# Side-chain swaps in a minibinder against protein-disulfide isomerase

The target is a protein-disulfide isomerase from the FCB group of bacteria, possibly a single domain of it.

Target sequence: MKKWILLIVFLTISISAADDADKGTLTSIGQPVPEFSVVCIDDEECNIKQLRGKVVLINFFATWCAPCMAEMPELEKRIWRRYKNEDFVVISIGREHTTKQLKKFNKKKKFSFPIAADPDRKIYSLFAGQYIPRNYLIDKHGRIIYQSIGFDQDEFGVLIKTIENELK

Starting minibinder, 74 residues: MKKKIVPVFFPVPKGITKEELEEQLDIYEKYLMSSPKGYPLEKLFKDVEELFEDNPDDDFEPVYAYIEIEVEEE

Folding the sequences together gives this model.
Amino acid sequence: MKKWILLIVFLTISISAADDADKGTLTSIGQPVPEFSVVCIDDEECNIKQLRGKVVLINFFATWCAPCMAEMPELEKRIWRRYKNEDFVVISIGREHTTKQLKKFNKKKKFSFPIAADPDRKIYSLFAGQYIPRNYLIDKHGRIIYQSIGFDQDEFGVLIKTIENELK
Amino acid sequence: MKKKIVPVFFPVPKGITKEELEEQLDIYEKYLMSSPKGYPLEKLFKDVEELFEDNPDDDFEPVYAYIEIEVEEE
Repeated sequence: MKKWILLIVFLTISISAADDADKGTLTSIGQPVPEFSVVCIDDEECNIKQLRGKVVLINFFATWCAPCMAEMPELEKRIWRRYKNEDFVVISIGREHTTKQLKKFNKKKKFSFPIAADPDRKIYSLFAGQYIPRNYLIDKHGRIIYQSIGFDQDEFGVLIKTIENELK
Repeated sequence: MKKKIVPVFFPVPKGITKEELEEQLDIYEKYLMSSPKGYPLEKLFKDVEELFEDNPDDDFEPVYAYIEIEVEEE
């Protein structure tokens, strides 16, 4: 049986991404990144502590999240392919997805950046309580230097400039 | 640019809460509204079709939603 949800959304004119920064965000700029371990869908294991010395972009998504799907091709082209051979890594974490689901998803999508599963939402919950996509940029010392909610082309440009500055 | 309210179907996880669905629609509308030239309706419907292709029906169900977007003027 198909379920129907009628949702009427009225947007006020002046809401900015900065006004949304604390919508369930549990982390602050300058703090140490929460510790976690993850196995990517290519079976490579990564503990976040082992990435000291590299700039790390942590991206939280779900395959049903429309703005996440708009962001991931941009992440592939404008970030991963540009910086993957530097002291830089991307970890895109599928919130509430199994590894099997993400392998099937990426067999079709063919993104080349690391993708990992967070099937019980435990990793995501260290960073936030609600909203995706989310990006967290971690400096070479393991501190959060940038965080964002949603996908916005101008803010994505700021993210790229922040990465470039850290890799200098 | 002009604002339109468009009805679309979205695949969502079975058991999604109303609150979580509203959160994701809010984020999506903000993304669509941030396009400086408006968002083409043909692209919106193509993007939604891809969501269904990426989320086959075993764990997902369609929901019907109205979203407000800005579209390019002709």

The site centres on the target's loop residue W64 and the helical A66 and P67, with Y131 and F151 adding aromatic surface. Charged target residues flank it, including R95, R121, K108 and K109. The binder meets this surface with two helices and nearby loops and strands.

All structures and binding outcomes here are computed predictions, not measurements. Each variant is made from, and compared with, the running best, initially the starting design.

## 1. F9Y, I27R and A65L

These swaps give a large predicted loss. In helix 1, I27 rests against the target's P67, Y131 and G150; arginine gives up P67 while gaining a hydrogen bond to the target's I149 backbone. The strand swaps lose contact with the target's W4 and L7. Lost nonpolar packing may outweigh the new bond.

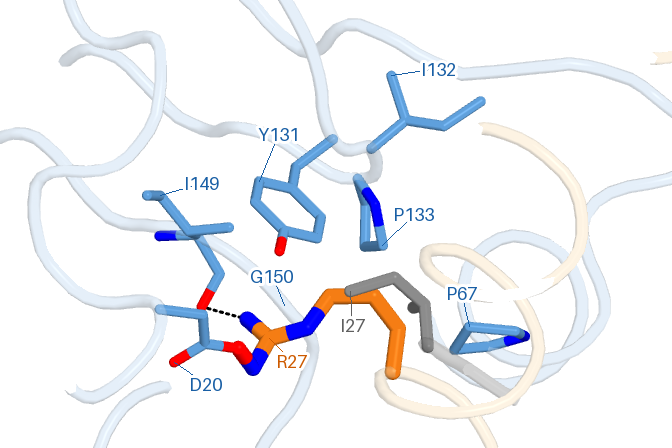
I27R, with the old side chain gray, the new one orange, and target residues including P67, Y131 and I149 blue. The close-ups each come from a single predicted structure, whose polar contacts are dashed; some don't hold up in repeat predictions, and the text doesn't count them.

## 2. L51A

With L51A, predicted affinity falls sharply. The leucine, in helix 2, lies against the target's W64, A66 and M69, whereas the alanine variant cannot be placed reliably. A methyl group is probably too small to cover this hydrophobic patch.

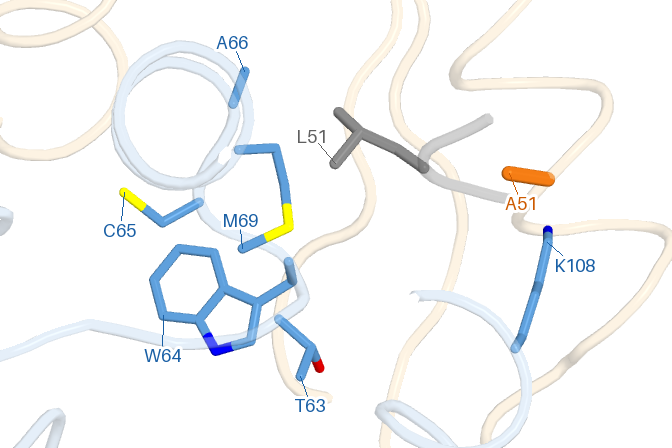
L51A, overlaid on the earlier pose beside target W64, A66 and M69.

## 3. D26Q

D26Q makes a better predicted binder and becomes the running best. This helix 1 position trades a salt bridge with the target's K23 for a hydrogen bond to its Y131, which the longer, neutral amide may reach more easily. The binder's K30 also stops crowding the like-charged target K23, although that relief does not rescue variant 1.

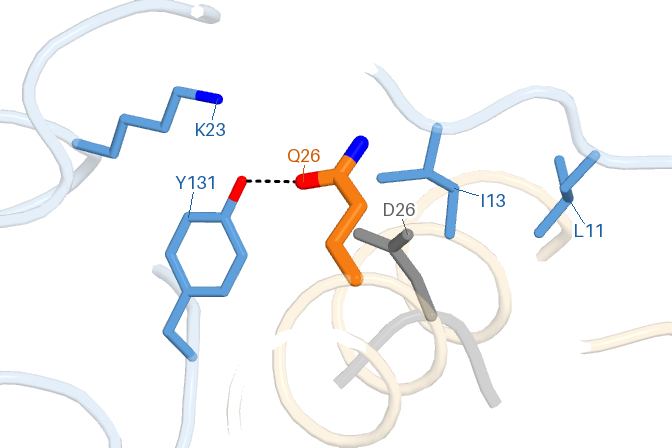
D26Q with target K23 and Y131.

## 4. F9V, E20K and Y66K

This variant is far less likely to bind, by the model. Neither strand residue, F9 or Y66, holds a steady contact in the running best, but E20 in helix 1 pairs with the target's R95 and R121. Lysine there would be expected to repel both, though the variant's placement is too uncertain to show it.

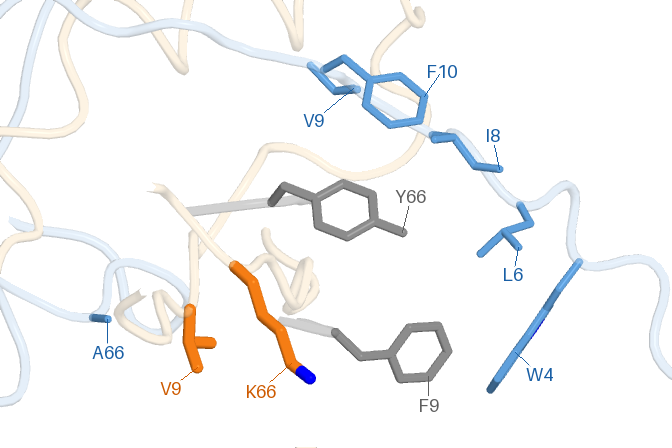
Y66K and F9V, overlaid on the earlier pose near target W4, L6 and I8.

## 5. I16A, L21N and L25A

Together these are predicted to weaken binding greatly. Shortening loop residue I16 removes its packing against the target's W64. L21 and L25 have no consistent target partner but may brace helix 1 within the binder. The binder shifts, and new contacts from its E23 come alongside lost ones to the target's I132 and F151.

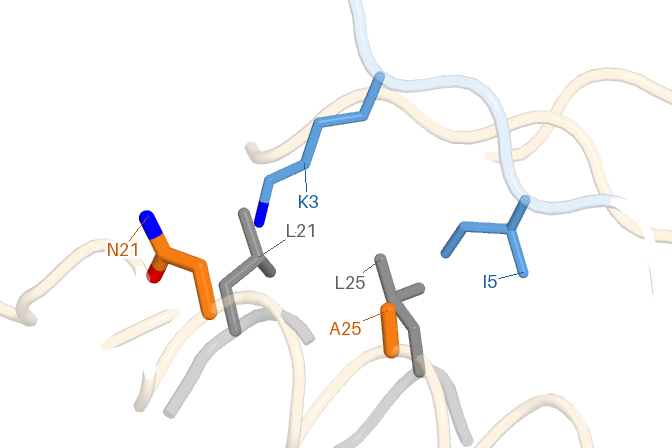
L25A and L21N near target K3 and I5, with the old binder superimposed.

## 6. Q24R, E53P and D54E

The result is a much poorer predicted binder, with no dependable pose. Beforehand, Q24 in helix 1 touches the target's W64 and hydrogen-bonds to its I132 backbone, while E53 and D54 engage the target's K108/K109 patch. Arginine may crowd the first site, and proline, lacking a backbone NH, may disrupt helix 2.

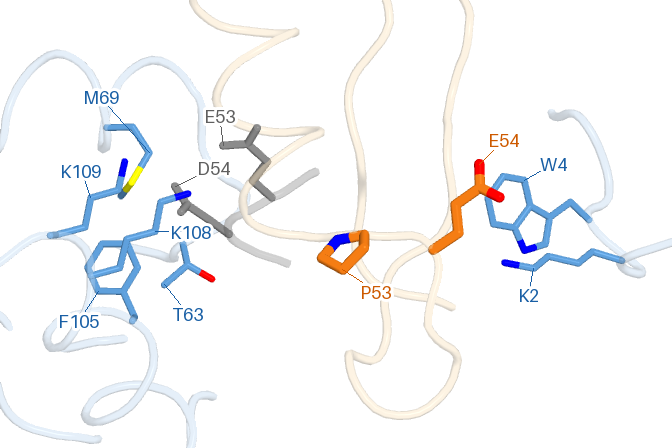
D54E and E53P, overlaid on the earlier pose beside target F105, K108 and K109.

## 7. Q24D, E29R and P62W

Predicted affinity drops steeply, and the model settles on no clear arrangement. Of the three binder residues, only Q24 has steady target contacts in the running best. Aspartate is shorter and cannot donate a hydrogen bond, so it may fail to engage the target's I132 backbone. The other swaps could also contribute.

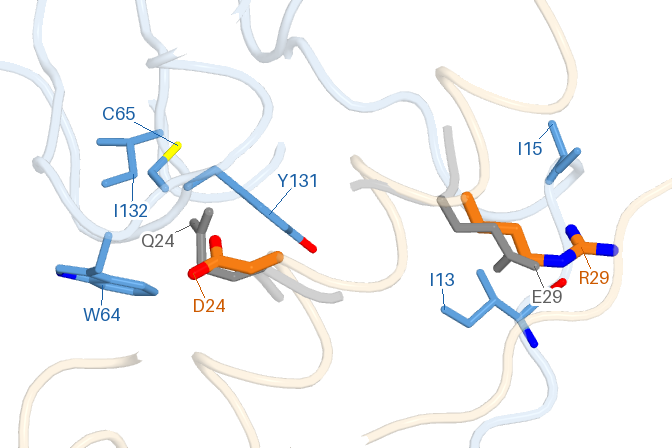
Q24D and E29R, overlaid on the earlier pose with target W64, Y131 and I132.

## 8. L25E, L51R and Y66Q

A large predicted loss follows. Arginine at position 51 reaches the target's A66 and M69 but drops leucine's contact with W64, suggesting that a long, charged chain suits this patch poorly. Positions 25 and 66 lack steady contacts before and after. Elsewhere, binder E50 gains a salt bridge to target K109, while binder Q26 loses its hydrogen bond.

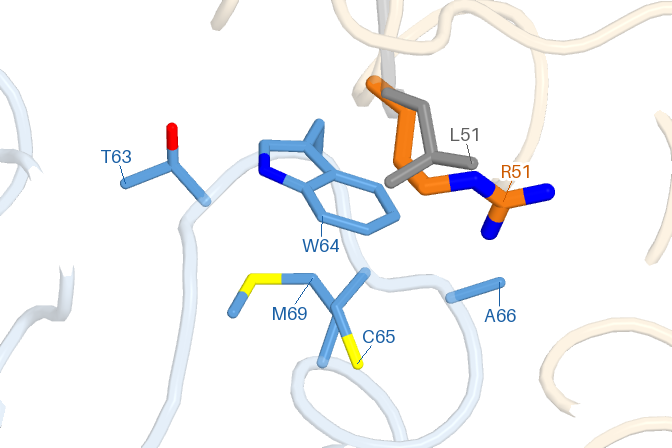
L51R with target W64, A66 and M69.

## 9. K30R, P56D and I67L

This set is predicted to strengthen binding, and all three swaps are carried forward. Loop residue P56 only grazes the target's K104, whereas aspartate forms a salt bridge with it. R30 newly brushes the target's I149, and position 67 stays unengaged. The added charge pair is a plausible cause, but no variant isolates it.

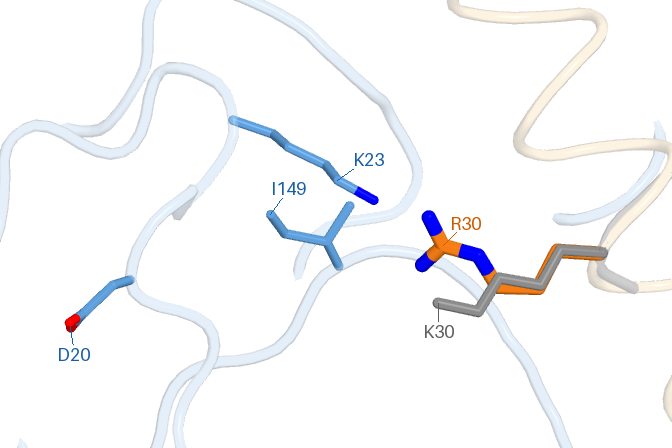
K30R with target D20, K23 and I149.

## 10. Y28V

Y28V alone makes binding much less likely, by the model. The tyrosine extends from helix 1 over the target's A66 and P67, while valine scarcely reaches A66. The binder's I16 also loses the target's W64. The ring's broad surface probably helps seat the whole helix.

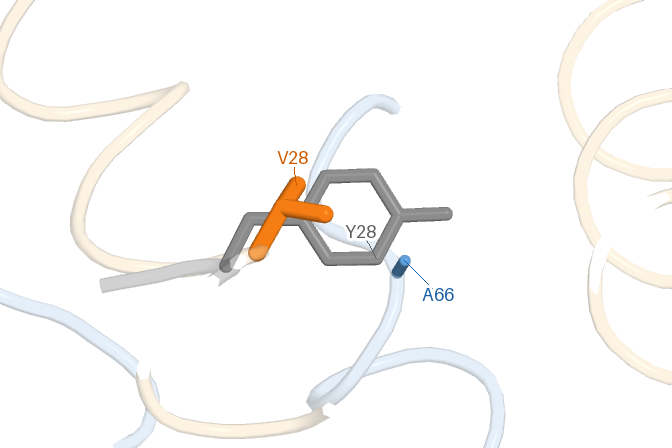
Y28V beside target A66, with the old binder superimposed.

## 11. D59E

Adding one methylene through D59E brings a large predicted loss. Both versions of this loop residue hydrogen-bond to the target's Q101, so the contacts leave the result unexplained.

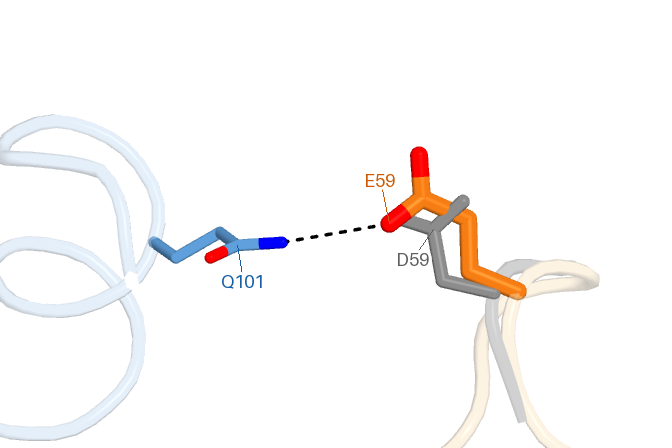
D59E beside target Q101, with the old binder superimposed.

## 12. E20D, E23L and Y31K

These helix 1 swaps lower predicted affinity substantially and leave the pose uncertain. In the running best, E20 pairs with the target's arginines, E23 hydrogen-bonds to its Q130, and Y31 covers its P67, A70 and F151. Shorter reach, a lost polar group and a charge on hydrophobic surface, respectively, could each be costly.

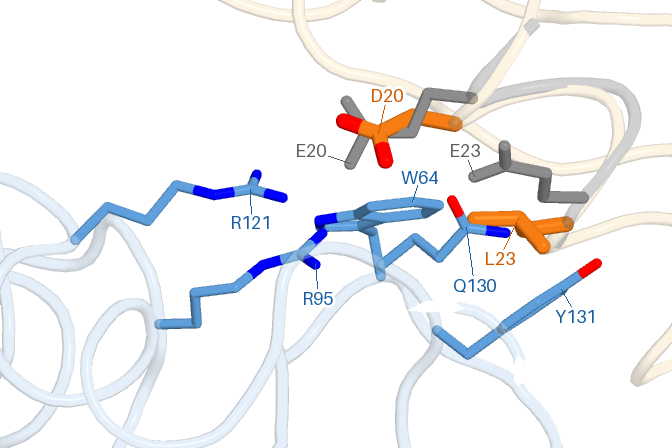
E20D and E23L, overlaid on the earlier pose near target R95, R121 and Q130.

## 13. E50D, L51W and N55D

This variant is a far poorer predicted binder. D50 loses the salt bridge to the target's K109, and W51 leaves the target's W64 and A66 for T63 and F105. D55 exchanges hydrogen bonds with the target's T63 for a salt bridge to its K104. The binder repositions, perhaps to accommodate the bulky indole, and loses hydrogen bonds to the target's Q130 and I132.

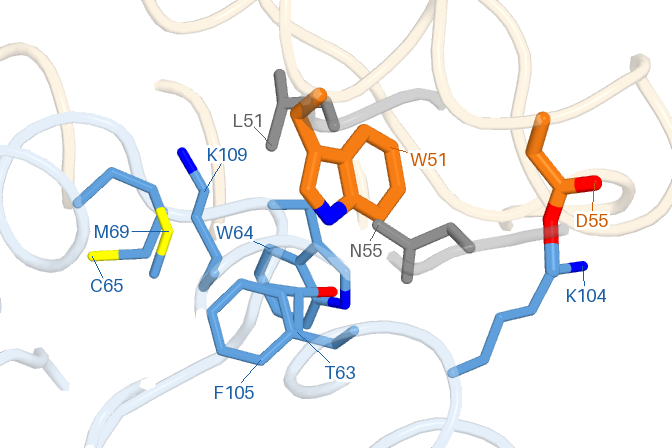
L51W and N55D with target T63, W64, K104 and F105.

## 14. K4R, E23N and F52M

The combination yields a predicted gain and becomes the running best. N23 retains glutamate's hydrogen bond to the target's Q130 and its packing against Y131, while positions 4 and 52 make no lasting contact. Binder D54 moves its packing from target F105 to K108, and binder E53 loses its salt bridge. These changes offer no clear explanation.

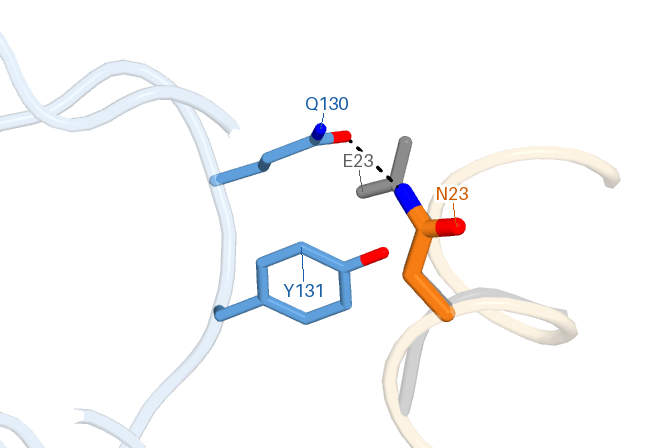
E23N beside target Q130 and Y131, with the old binder superimposed.

## 15. D54E

D54E leaves predicted affinity about level and is not kept. Aspartate's salt bridges to the target's K108 and K109 give way to packing against K109, and binder E50 loses its bridge too. These charge pairs therefore seem replaceable. The result also points toward Q24R or E53P as the trouble in variant 6, although the background differs.

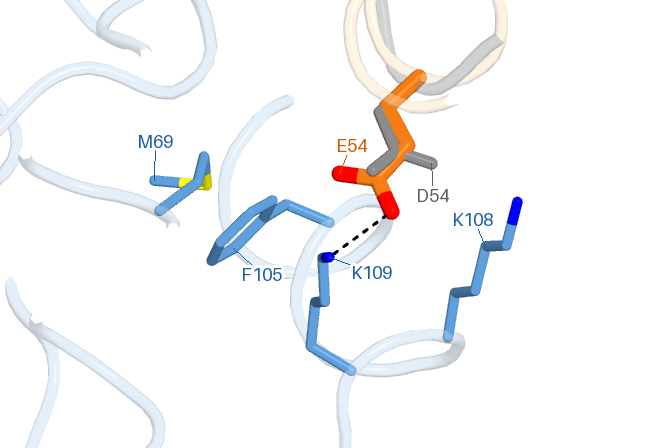
D54E with target F105, K108 and K109.

## What the target wants from a binder

Variant 14 is the best overall. Carrying K4R, E23N, D26Q, K30R, F52M, P56D and I67L, it is a far better predicted binder than the start, with a confidently modelled interface.

Final sequence: MKKRIVPVFFPVPKGITKEELENQLQIYERYLMSSPKGYPLEKLFKDVEELMEDNDDDDFEPVYAYLEIEVEEE

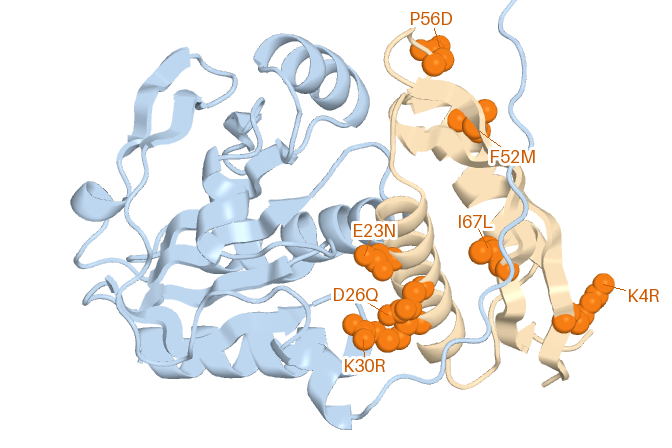
The final complex, with the target pale blue, the binder pale orange and side chains that differ from the start as orange spheres.

The predictions favor hydrophobic cover over the target's W64, A66 and P67. Single swaps support leucine at binder position 51 and tyrosine at 28, while the binder's P13, I16, I27, Y31 and F60 complete the patch.

Around it, they favor neutral amides on the binder: Q26 hydrogen-bonds to target Y131, N23 to Q130, Q24 to the I132 backbone and N55 to T63. Of these, only Q26 is tested alone. Complementary charges line the rim, where binder E20 meets target R95 and R121 and, in the final model, binder R30 meets target D20. Position 54 accepts either acid, whereas 59 prefers aspartate.

The predictions argue against shrinking binder residues 28 or 51. Less certainly, because the swaps come in groups, they also disfavor charge at 24, 27, 31 or 51, tryptophan at 51, a reversed charge at 20 and proline within helix 2.